Side-chain swaps in a nanobody against an anti-sigma factor antagonist

The target, an anti-sigma factor antagonist from an Acidobacteriota bacterium: MIVGERRIGDVTVLDLKGRLVFDEGDAVLREHINALVEGGRTHIVLNLLDVTYVDSCGIGVLVSKFVSLRRKGGDLRLVHVTPRSRRLMEITKLMDVFRIFESEAEAIASFSGEPAA

The starting nanobody: QVQLVESGGGLVQPGGSLRLSCAASGFTLDDYFMYWVRQAPGKGPEWLSHMFSDIDTIKYTDSVKGRFTISRDNAKNTLYLQMNSLKPDDTAVYYCVALDYEDGVKDYWGQGTQVTVSS

Backbone model:
Amino acid sequence: MIVGERRIGDVTVLDLKGRLVFDEGDAVLREHINALVEGGRTHIVLNLLDVTYVDSCGIGVLVSKFVSLRRKGGDLRLVHVTPRSRRLMEITKLMDVFRIFESEAEAIASFSGEPAA
Amino acid sequence: QVQLVESGGGLVQPGGSLRLSCAASGFTLDDYFMYWVRQAPGKGPEWLSHMFSDIDTIKYTDSVKGRFTISRDNAKNTLYLQMNSLKPDDTAVYYCVALDYEDGVKDYWGQGTQVTVSS
């Protein structure tokens, strides 16, 4: 899995490409977000458009990093959740845990009204 | 070993109240996403609400919003569901569910407690 990073003000957009699965994409994403948090960036948008496959370990890392970001006063917000990812999140009842947007612009704008973390 | 034990179910009249308890053992309740789920006869499971520490926004399904309240007591390692204004349609087996996410998403279920709302 490849992680692209874009910074738009205090919002970081991560463009995920490939497989978000055990012992591959999950480790890459975890390390990338950990580095952002260490650097003080806690407003994160995940773009899932190009995620071709996801398993329960991949969903688990999304939850783990959501927890880490919320504990730092930030958030993990999602855009372009694929039918595969949506199905897994629905089965595990995690759709209500995340804020999910239909467009990147909406996801980025969702942080504009946030109090300083 | 993760174990969940629900209690507090019973027979109650319409408009009545019950408080369900879920005693957790083998883990710290505050470290897991905790859910209340109910299953009425002949229906699929309905996921009512969830709670994770004090960092998650508590949400309720529309059918129980304003009537049910999820809460926890960390000293007793116990999850609660306060159910008010009960209706016959609330008749179901109520389950406590713990969701683990650290090594893939896994859920753990209690045995359930029966709630019957009938005049």

The site combines helical target residues (S56 to R71, plus I91 and T92) with the loop residues K93, L94, D96 and V97. It is largely nonpolar, with some charged side chains. Numbering is sequential along each chain and follows no antibody scheme. Structures and effects on binding all come from computed models of the interface, not from measurement. Each variant is built from and compared with the current lead, initially the starting nanobody.

1. Q: The binder's F52, in CDR2, rests on target V67, and its Y101, in CDR3, lies against target V63 and S64. What do F52I and Y101F do together?

A: The pair is predicted to be deleterious, and the lead stands. No reliable binding mode emerges. One swap removes a ring and the other a hydroxyl, but this variant cannot separate their effects.

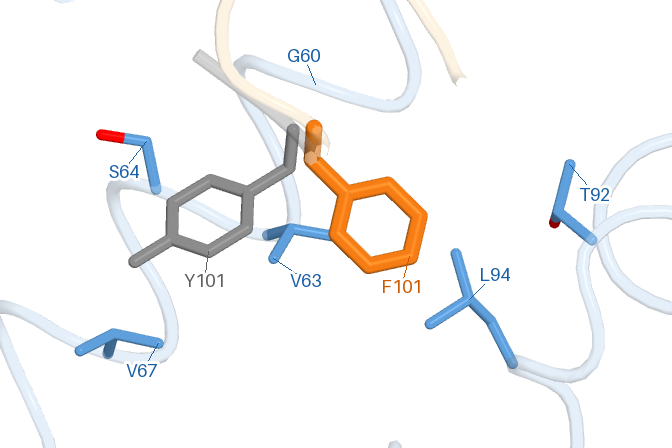
Y101F is shown near V63, S64 and V67, with the old side chain gray, the new one orange and target residues blue. In every panel, a dashed line is a polar contact in that particular model; a bond that most other predictions lack is treated as absent in the text.

2. Q: Binder D54, in CDR2, has no consistent partner, while Y101 meets target V63 and S64. How does D54L fare with Y101F?

A: A strongly deleterious effect is predicted. Both swaps make the binder less polar, but its placement becomes too uncertain to show what either new side chain does.

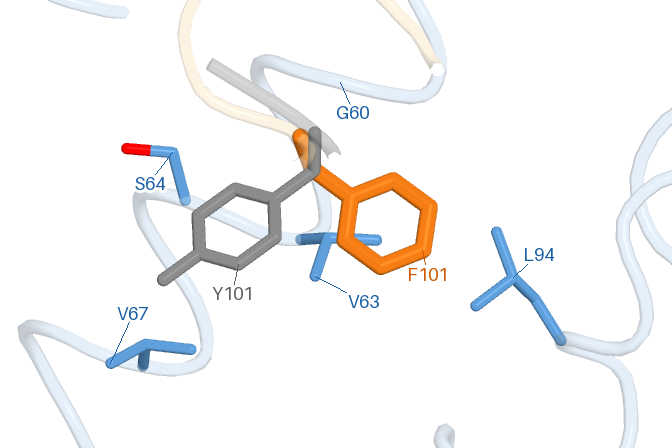
Y101F appears with target G60, V63, S64, V67 and L94.

3. Q: What happens with D54L alone, replacing a binder aspartate that makes no lasting contact with the target?

A: It is predicted to be deleterious, though less so than the preceding pair. The complex has no dependable geometry, and since D54 had no steady contact to lose, the contacts do not explain the cost.

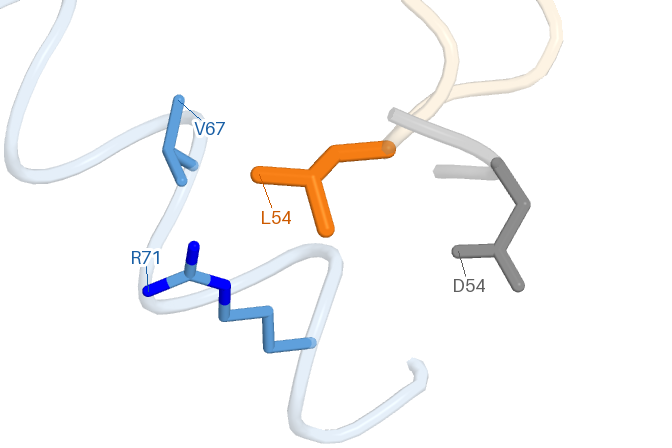
D54L is drawn beside target V67 and R71.

4. Q: F52I alone trades the binder's ring on target V67 for a branched aliphatic side chain. What is the effect?

A: The prediction is deleterious, with no well-defined pose. In this version of CDR2, the shorter isoleucine may be unable to cover V67 as phenylalanine does.

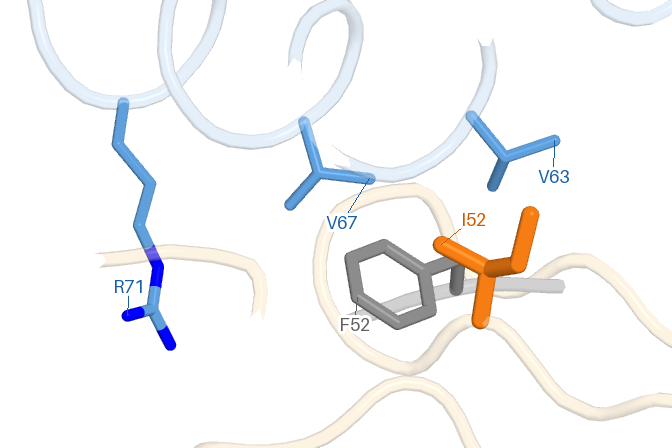
F52I is seen with target V63, V67 and R71.

5. Q: Binder F33, in CDR1, touches target V63, F66, V67 and V97. Binder I55, in CDR2, contacts V67, R70 and R71, and its backbone hydrogen-bonds to R70. What follows from F33N with I55L?

A: This variant is predicted to be highly deleterious. It cannot be placed with confidence. A small polar asparagine seems ill suited to a nonpolar patch, although the altered branching at position 55 could also contribute.

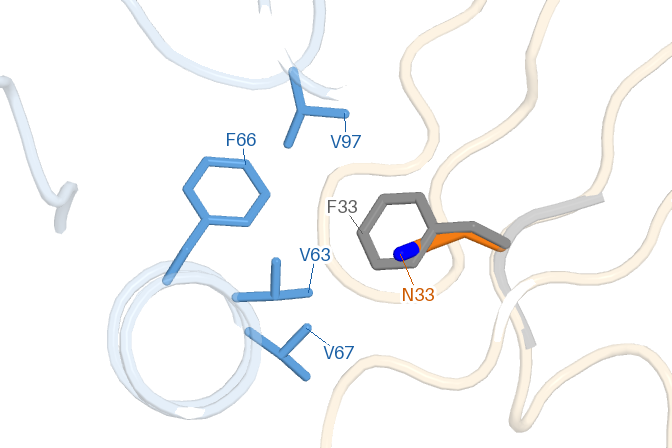
F33N is shown by target V63, F66, V67 and V97, with the variant overlaid on the earlier pose.

6. Q: Binder D56 grazes target V97, and Y101 lies on target V63 and S64. How do D56Y and Y101I perform?

A: The swaps are predicted to be strongly deleterious, leaving the docking unresolved. Added bulk at binder position 56 or the missing ring at 101 might be responsible.

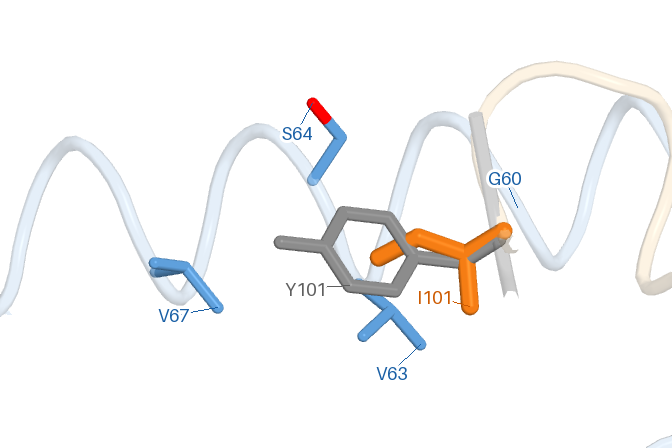
Y101I is pictured with target G60, V63, S64 and V67.

7. Q: In CDR2, F52 contacts target V67, while K59 leans on target D96 and hydrogen-bonds to its backbone. What about F52Q plus K59S?

A: The predicted effect is severely deleterious, and no trustworthy pose remains. Glutamine brings a polar group toward a valine, and serine is probably too short to reach D96. Either could matter.

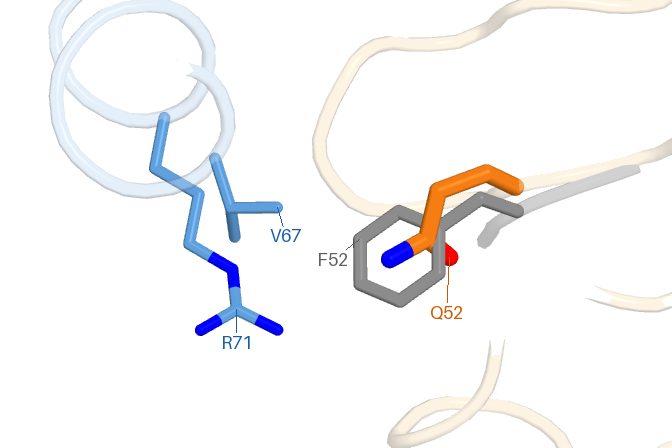
F52Q is displayed near target V67 and R71, with the variant superimposed on the earlier pose.

8. Q: Y101F by itself removes only the hydroxyl from the binder ring that touches target V63 and S64. What results?

A: The swap is predicted to be deleterious, and the binding mode turns uncertain. No hydrogen bond from that hydroxyl to the target is evident in the lead, so the contacts give no clear reason.

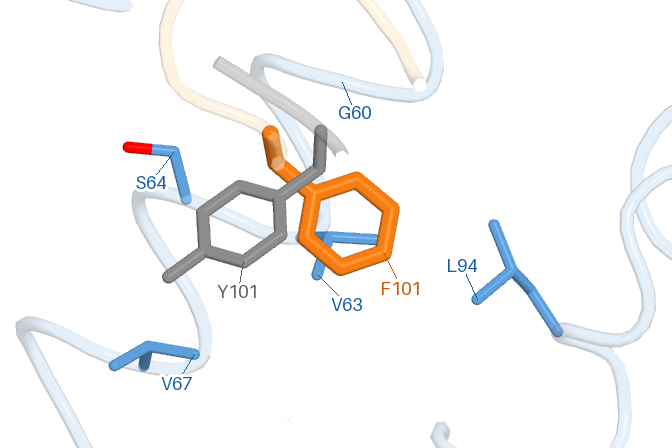
Y101F is viewed among target G60, V63, S64, V67 and L94.

9. Q: Y101R puts a long, positively charged binder side chain where the tyrosine meets target V63 and S64. How does it compare?

A: It is predicted to be strongly deleterious, more so than phenylalanine. No convincing complex appears. This mostly nonpolar stretch of helix probably suits a neutral ring better than a charge.

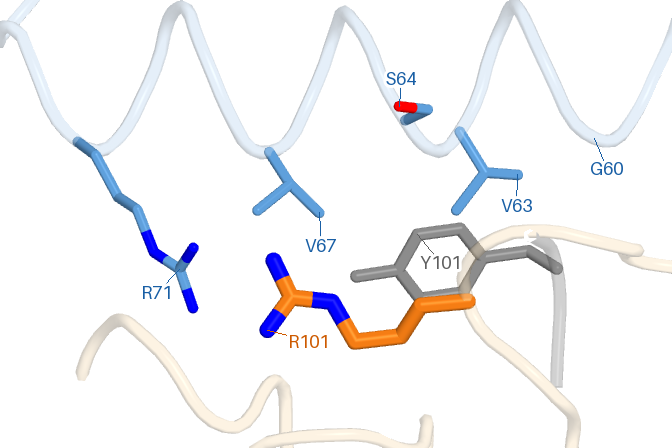
Y101R is shown with target V63, S64, V67 and R71, the variant being laid over the earlier pose.

10. Q: Binder D107, in CDR3, has no regular partner, and Y101 contacts target V63 and S64. What does Y101F do alongside D107L?

A: The combination is predicted to be beneficial, and both swaps enter the current lead. F101 keeps V63 and S64 and adds V67, while L107 brushes target I91 and T92. Because Y101F alone was unfavorable, D107L makes the difference here, though it may need F101 to do so. Losing a charge near a nonpolar surface could help, as the new leucine's contact is faint.

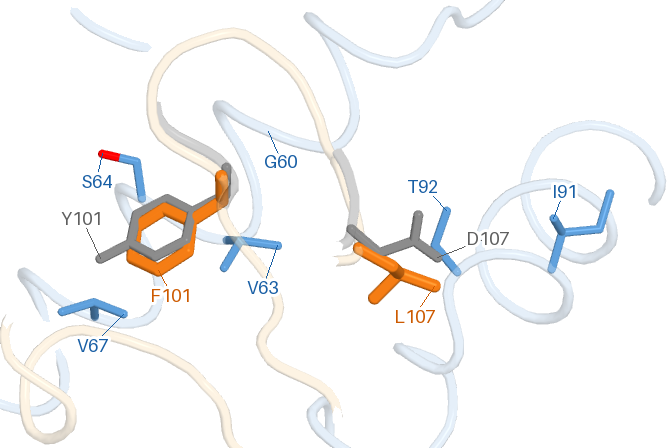
Y101F and D107L are drawn with target V63, S64, V67, I91 and T92.

11. Q: Binder F101 now spans target V63, S64 and V67, and G104 lightly meets target S56 and C57. What is the effect of F101H with G104Q?

A: A deleterious change is predicted, with the binder's position left unclear. Histidine may be too polar for the valines, or glutamine may crowd a place where glycine lets CDR3 approach closely.

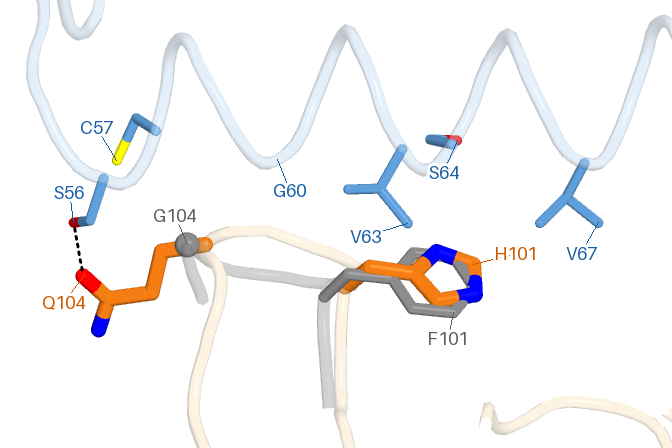
F101H and G104Q appear beside target S56, C57, V63, S64 and V67.

12. Q: Binder F52 still sits against target V67. How does F52L fare?

A: Leucine is predicted to be deleterious. It retains V67, and the backbone of binder D30 gains a hydrogen bond to target R71, but binder V105 loses its backbone hydrogen bond to target S56. The smaller side chain may seat the binder a little differently, at the expense of CDR3.

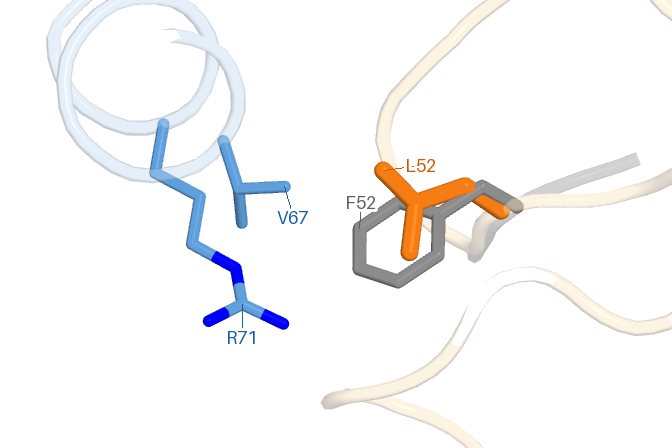
F52L is pictured next to target V67 and R71.

13. Q: Binder D31, in CDR1, skims target R71, and F101 covers target V63, S64 and V67. What comes of D31Y and F101E?

A: Together they are predicted to be highly deleterious, and no pose is well supported. Glutamate would bring a charge against two valines, while D31Y removes an acid near an arginine. Their shares of the loss are unknown.

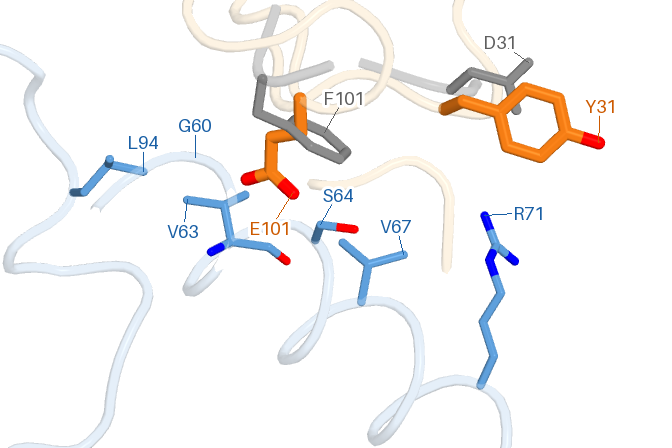
F101E and D31Y are shown with target V63, S64, V67 and R71, the variant being overlaid on the earlier pose.

14. Q: Binder D54 still lacks a steady partner. What does D54L do in a lead that carries F101 and L107?

A: Here it is predicted to be beneficial, and it joins the current lead. L54 settles against target V67, binder F52 moves from V67 to V97, and target F66 is now touched by I55 instead of F33. I55 also gives up its backbone hydrogen bond to R70. The same swap was unfavorable in variant 3, so its added nonpolar contact seems to pay off only with the altered CDR3.

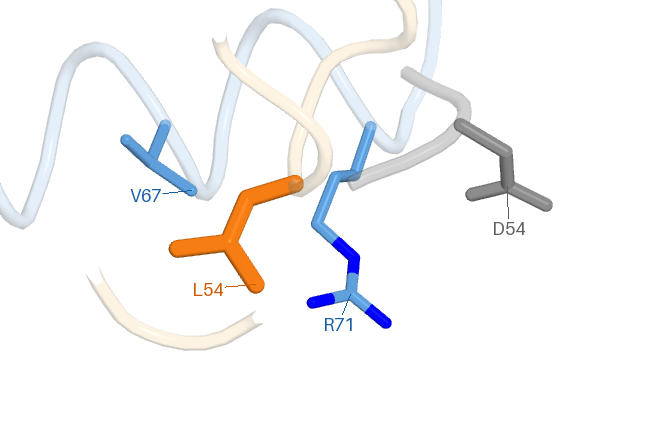
D54L is seen near target V67 and R71, with the old binder superimposed on the new pose.

15. Q: Binder L54 contacts target V67, and I55 contacts F66, V67 and R70. How do L54F and I55T change things?

A: The pair is predicted to be strongly deleterious. F54 keeps V67, reaches R71 and forms a backbone hydrogen bond to R70, but T55 retains only F66. Lost nonpolar coverage at 55 plausibly outweighs those additions, though the larger ring at 54 may be a poor fit too.

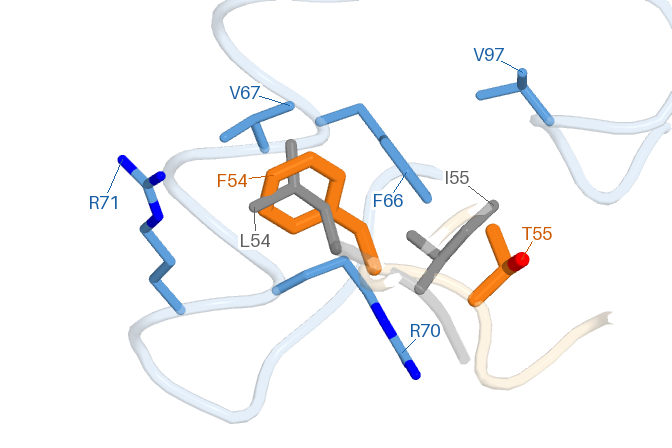
L54F and I55T are drawn with target F66, V67, R70 and R71, the old binder being laid over the new pose.

16. Q: Binder F33 touches target V63, V67 and V97. Binder V105 contacts I59, T92 and L94 and shares a backbone hydrogen bond with S56. What do F33L and V105F do?

A: They are predicted to be deleterious. The pose shifts, leaving L33 with only L94, while F105 keeps the valine's partners but touches S56 without the hydrogen bond. Binder D31 gains a salt bridge to R71, Y35 bonds to the T92 backbone, and H50 replaces W47 against K93. These gains apparently cannot offset the lost valine contacts and backbone bond, and neither swap can be singled out.

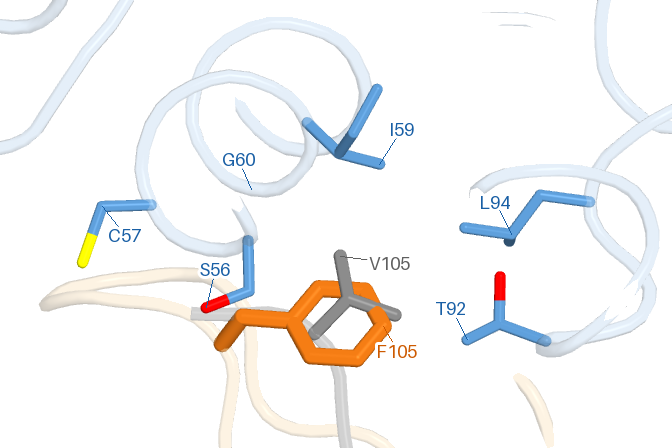
V105F is shown among target S56, I59, T92 and L94.

17. Q: Binder F52 now rests on target V97, and F101 on V63, S64 and V67. What happens with F52I and F101Y, which restores the original tyrosine?

A: A beneficial effect is predicted, and both swaps pass into the current lead. I52 holds V97, and Y101 keeps V63 and S64 but releases V67. Binder K59 regains its hydrogen bond to the D96 backbone, and L99 adds T92. Neither swap is isolated here. Isoleucine, unfavorable in variant 4, may be acceptable now that L54 covers V67.

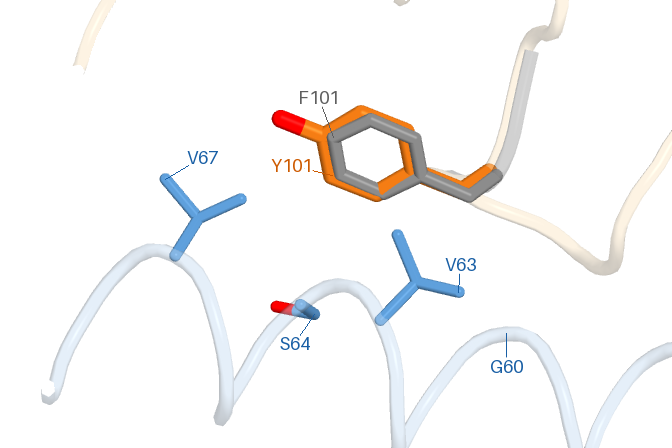
F101Y is displayed with target G60, V63, S64 and V67.

18. Q: Binder I55 lies against target F66, V67 and R70. What is the result of trimming it with I55A?

A: Alanine is predicted to be severely deleterious. It still touches F66 and R70 and forms a backbone hydrogen bond to R70, but loses V67. Binder Y101 picks up V67, and D31 forms a salt bridge with R71. Since these gains do not rescue the variant, isoleucine's nonpolar bulk probably matters more.

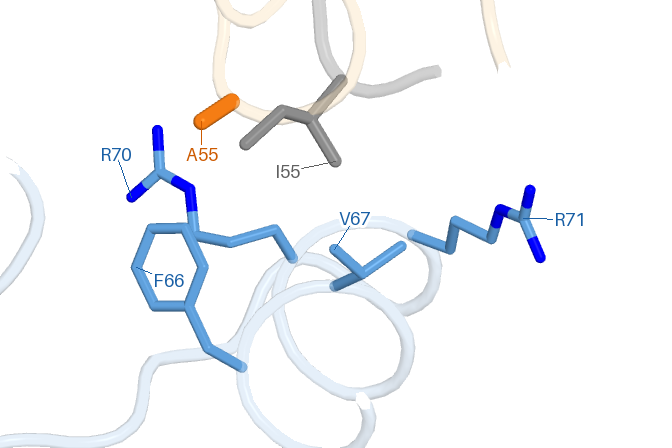
I55A is viewed beside target F66, V67, R70 and R71.

19. Q: In CDR3, L99 contacts target T92 and L94, while Y101 contacts V63 and S64. How does L99F fare with Y101R?

A: The variant is predicted to be strongly deleterious and has no reliable placement. Arginine at 101 was already costly in variant 9, so this says little about whether phenylalanine fits at 99.

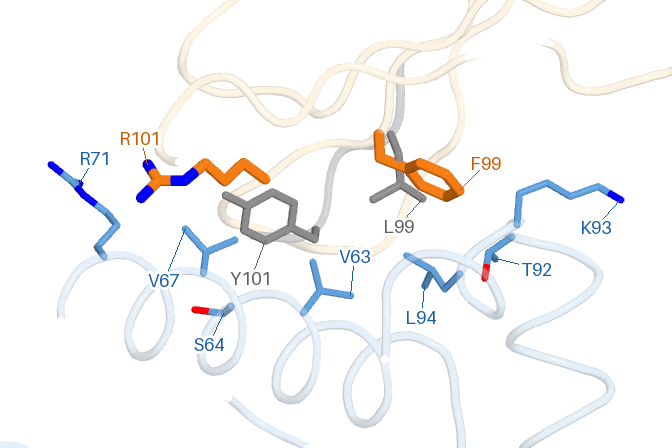
Y101R and L99F are shown with target V63, S64, T92 and L94, the variant being superimposed on the earlier pose.

The best design overall is variant 17, which differs from the start by F52I, D54L and D107L. It is predicted to be far better than the starting nanobody, with moderate confidence in the modelled interface.

Its sequence: QVQLVESGGGLVQPGGSLRLSCAASGFTLDDYFMYWVRQAPGKGPEWLSHMISLIDTIKYTDSVKGRFTISRDNAKNTLYLQMNSLKPDDTAVYYCVALDYEDGVKLYWGQGTQVTVSS

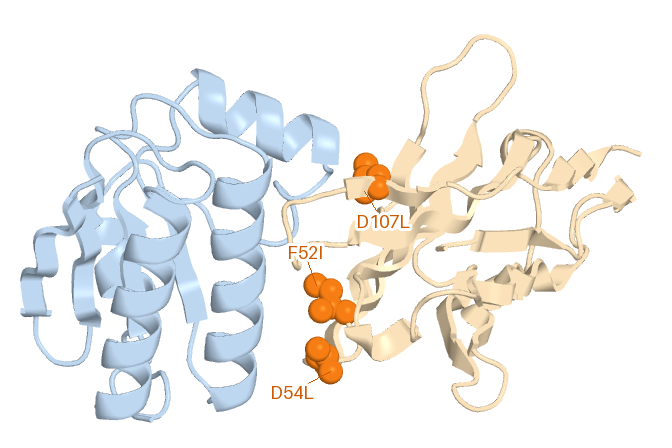
The whole final complex shows the target in pale blue, the binder in pale orange and the side chains that differ from the start as orange spheres.

For this target, the predictions favor nonpolar coverage of V63, F66, V67, L94 and V97. On the binder, that means the F33 ring across the valines and L94, aliphatic side chains at 52 and 54 against V97 and V67, and the full bulk of I55 over F66, V67 and R70. In CDR3, they favor tyrosine or, depending on context, phenylalanine at 101 against V63 and S64. L99 and V105 cover the area around target I59, T92 and L94, and leucine is preferred to aspartate at 107.

Polar contacts complete the modelled interface. Binder Y35 and K59 hydrogen-bond to the backbones of target K93 and D96, T57 bonds to R70, and the V105 backbone pairs with that of S56. Binder W47 adds a contact with K93.

The predictions argue against charge at 101, a small side chain at 55, and counting on a salt bridge to R71 to replace nonpolar contact. Polar swaps at 33 and 52 also look unpromising, though they appear only in pairs. The favored residues at 52 and 54 each fare worse when placed alone in the starting nanobody, so they are best treated as parts of a combination.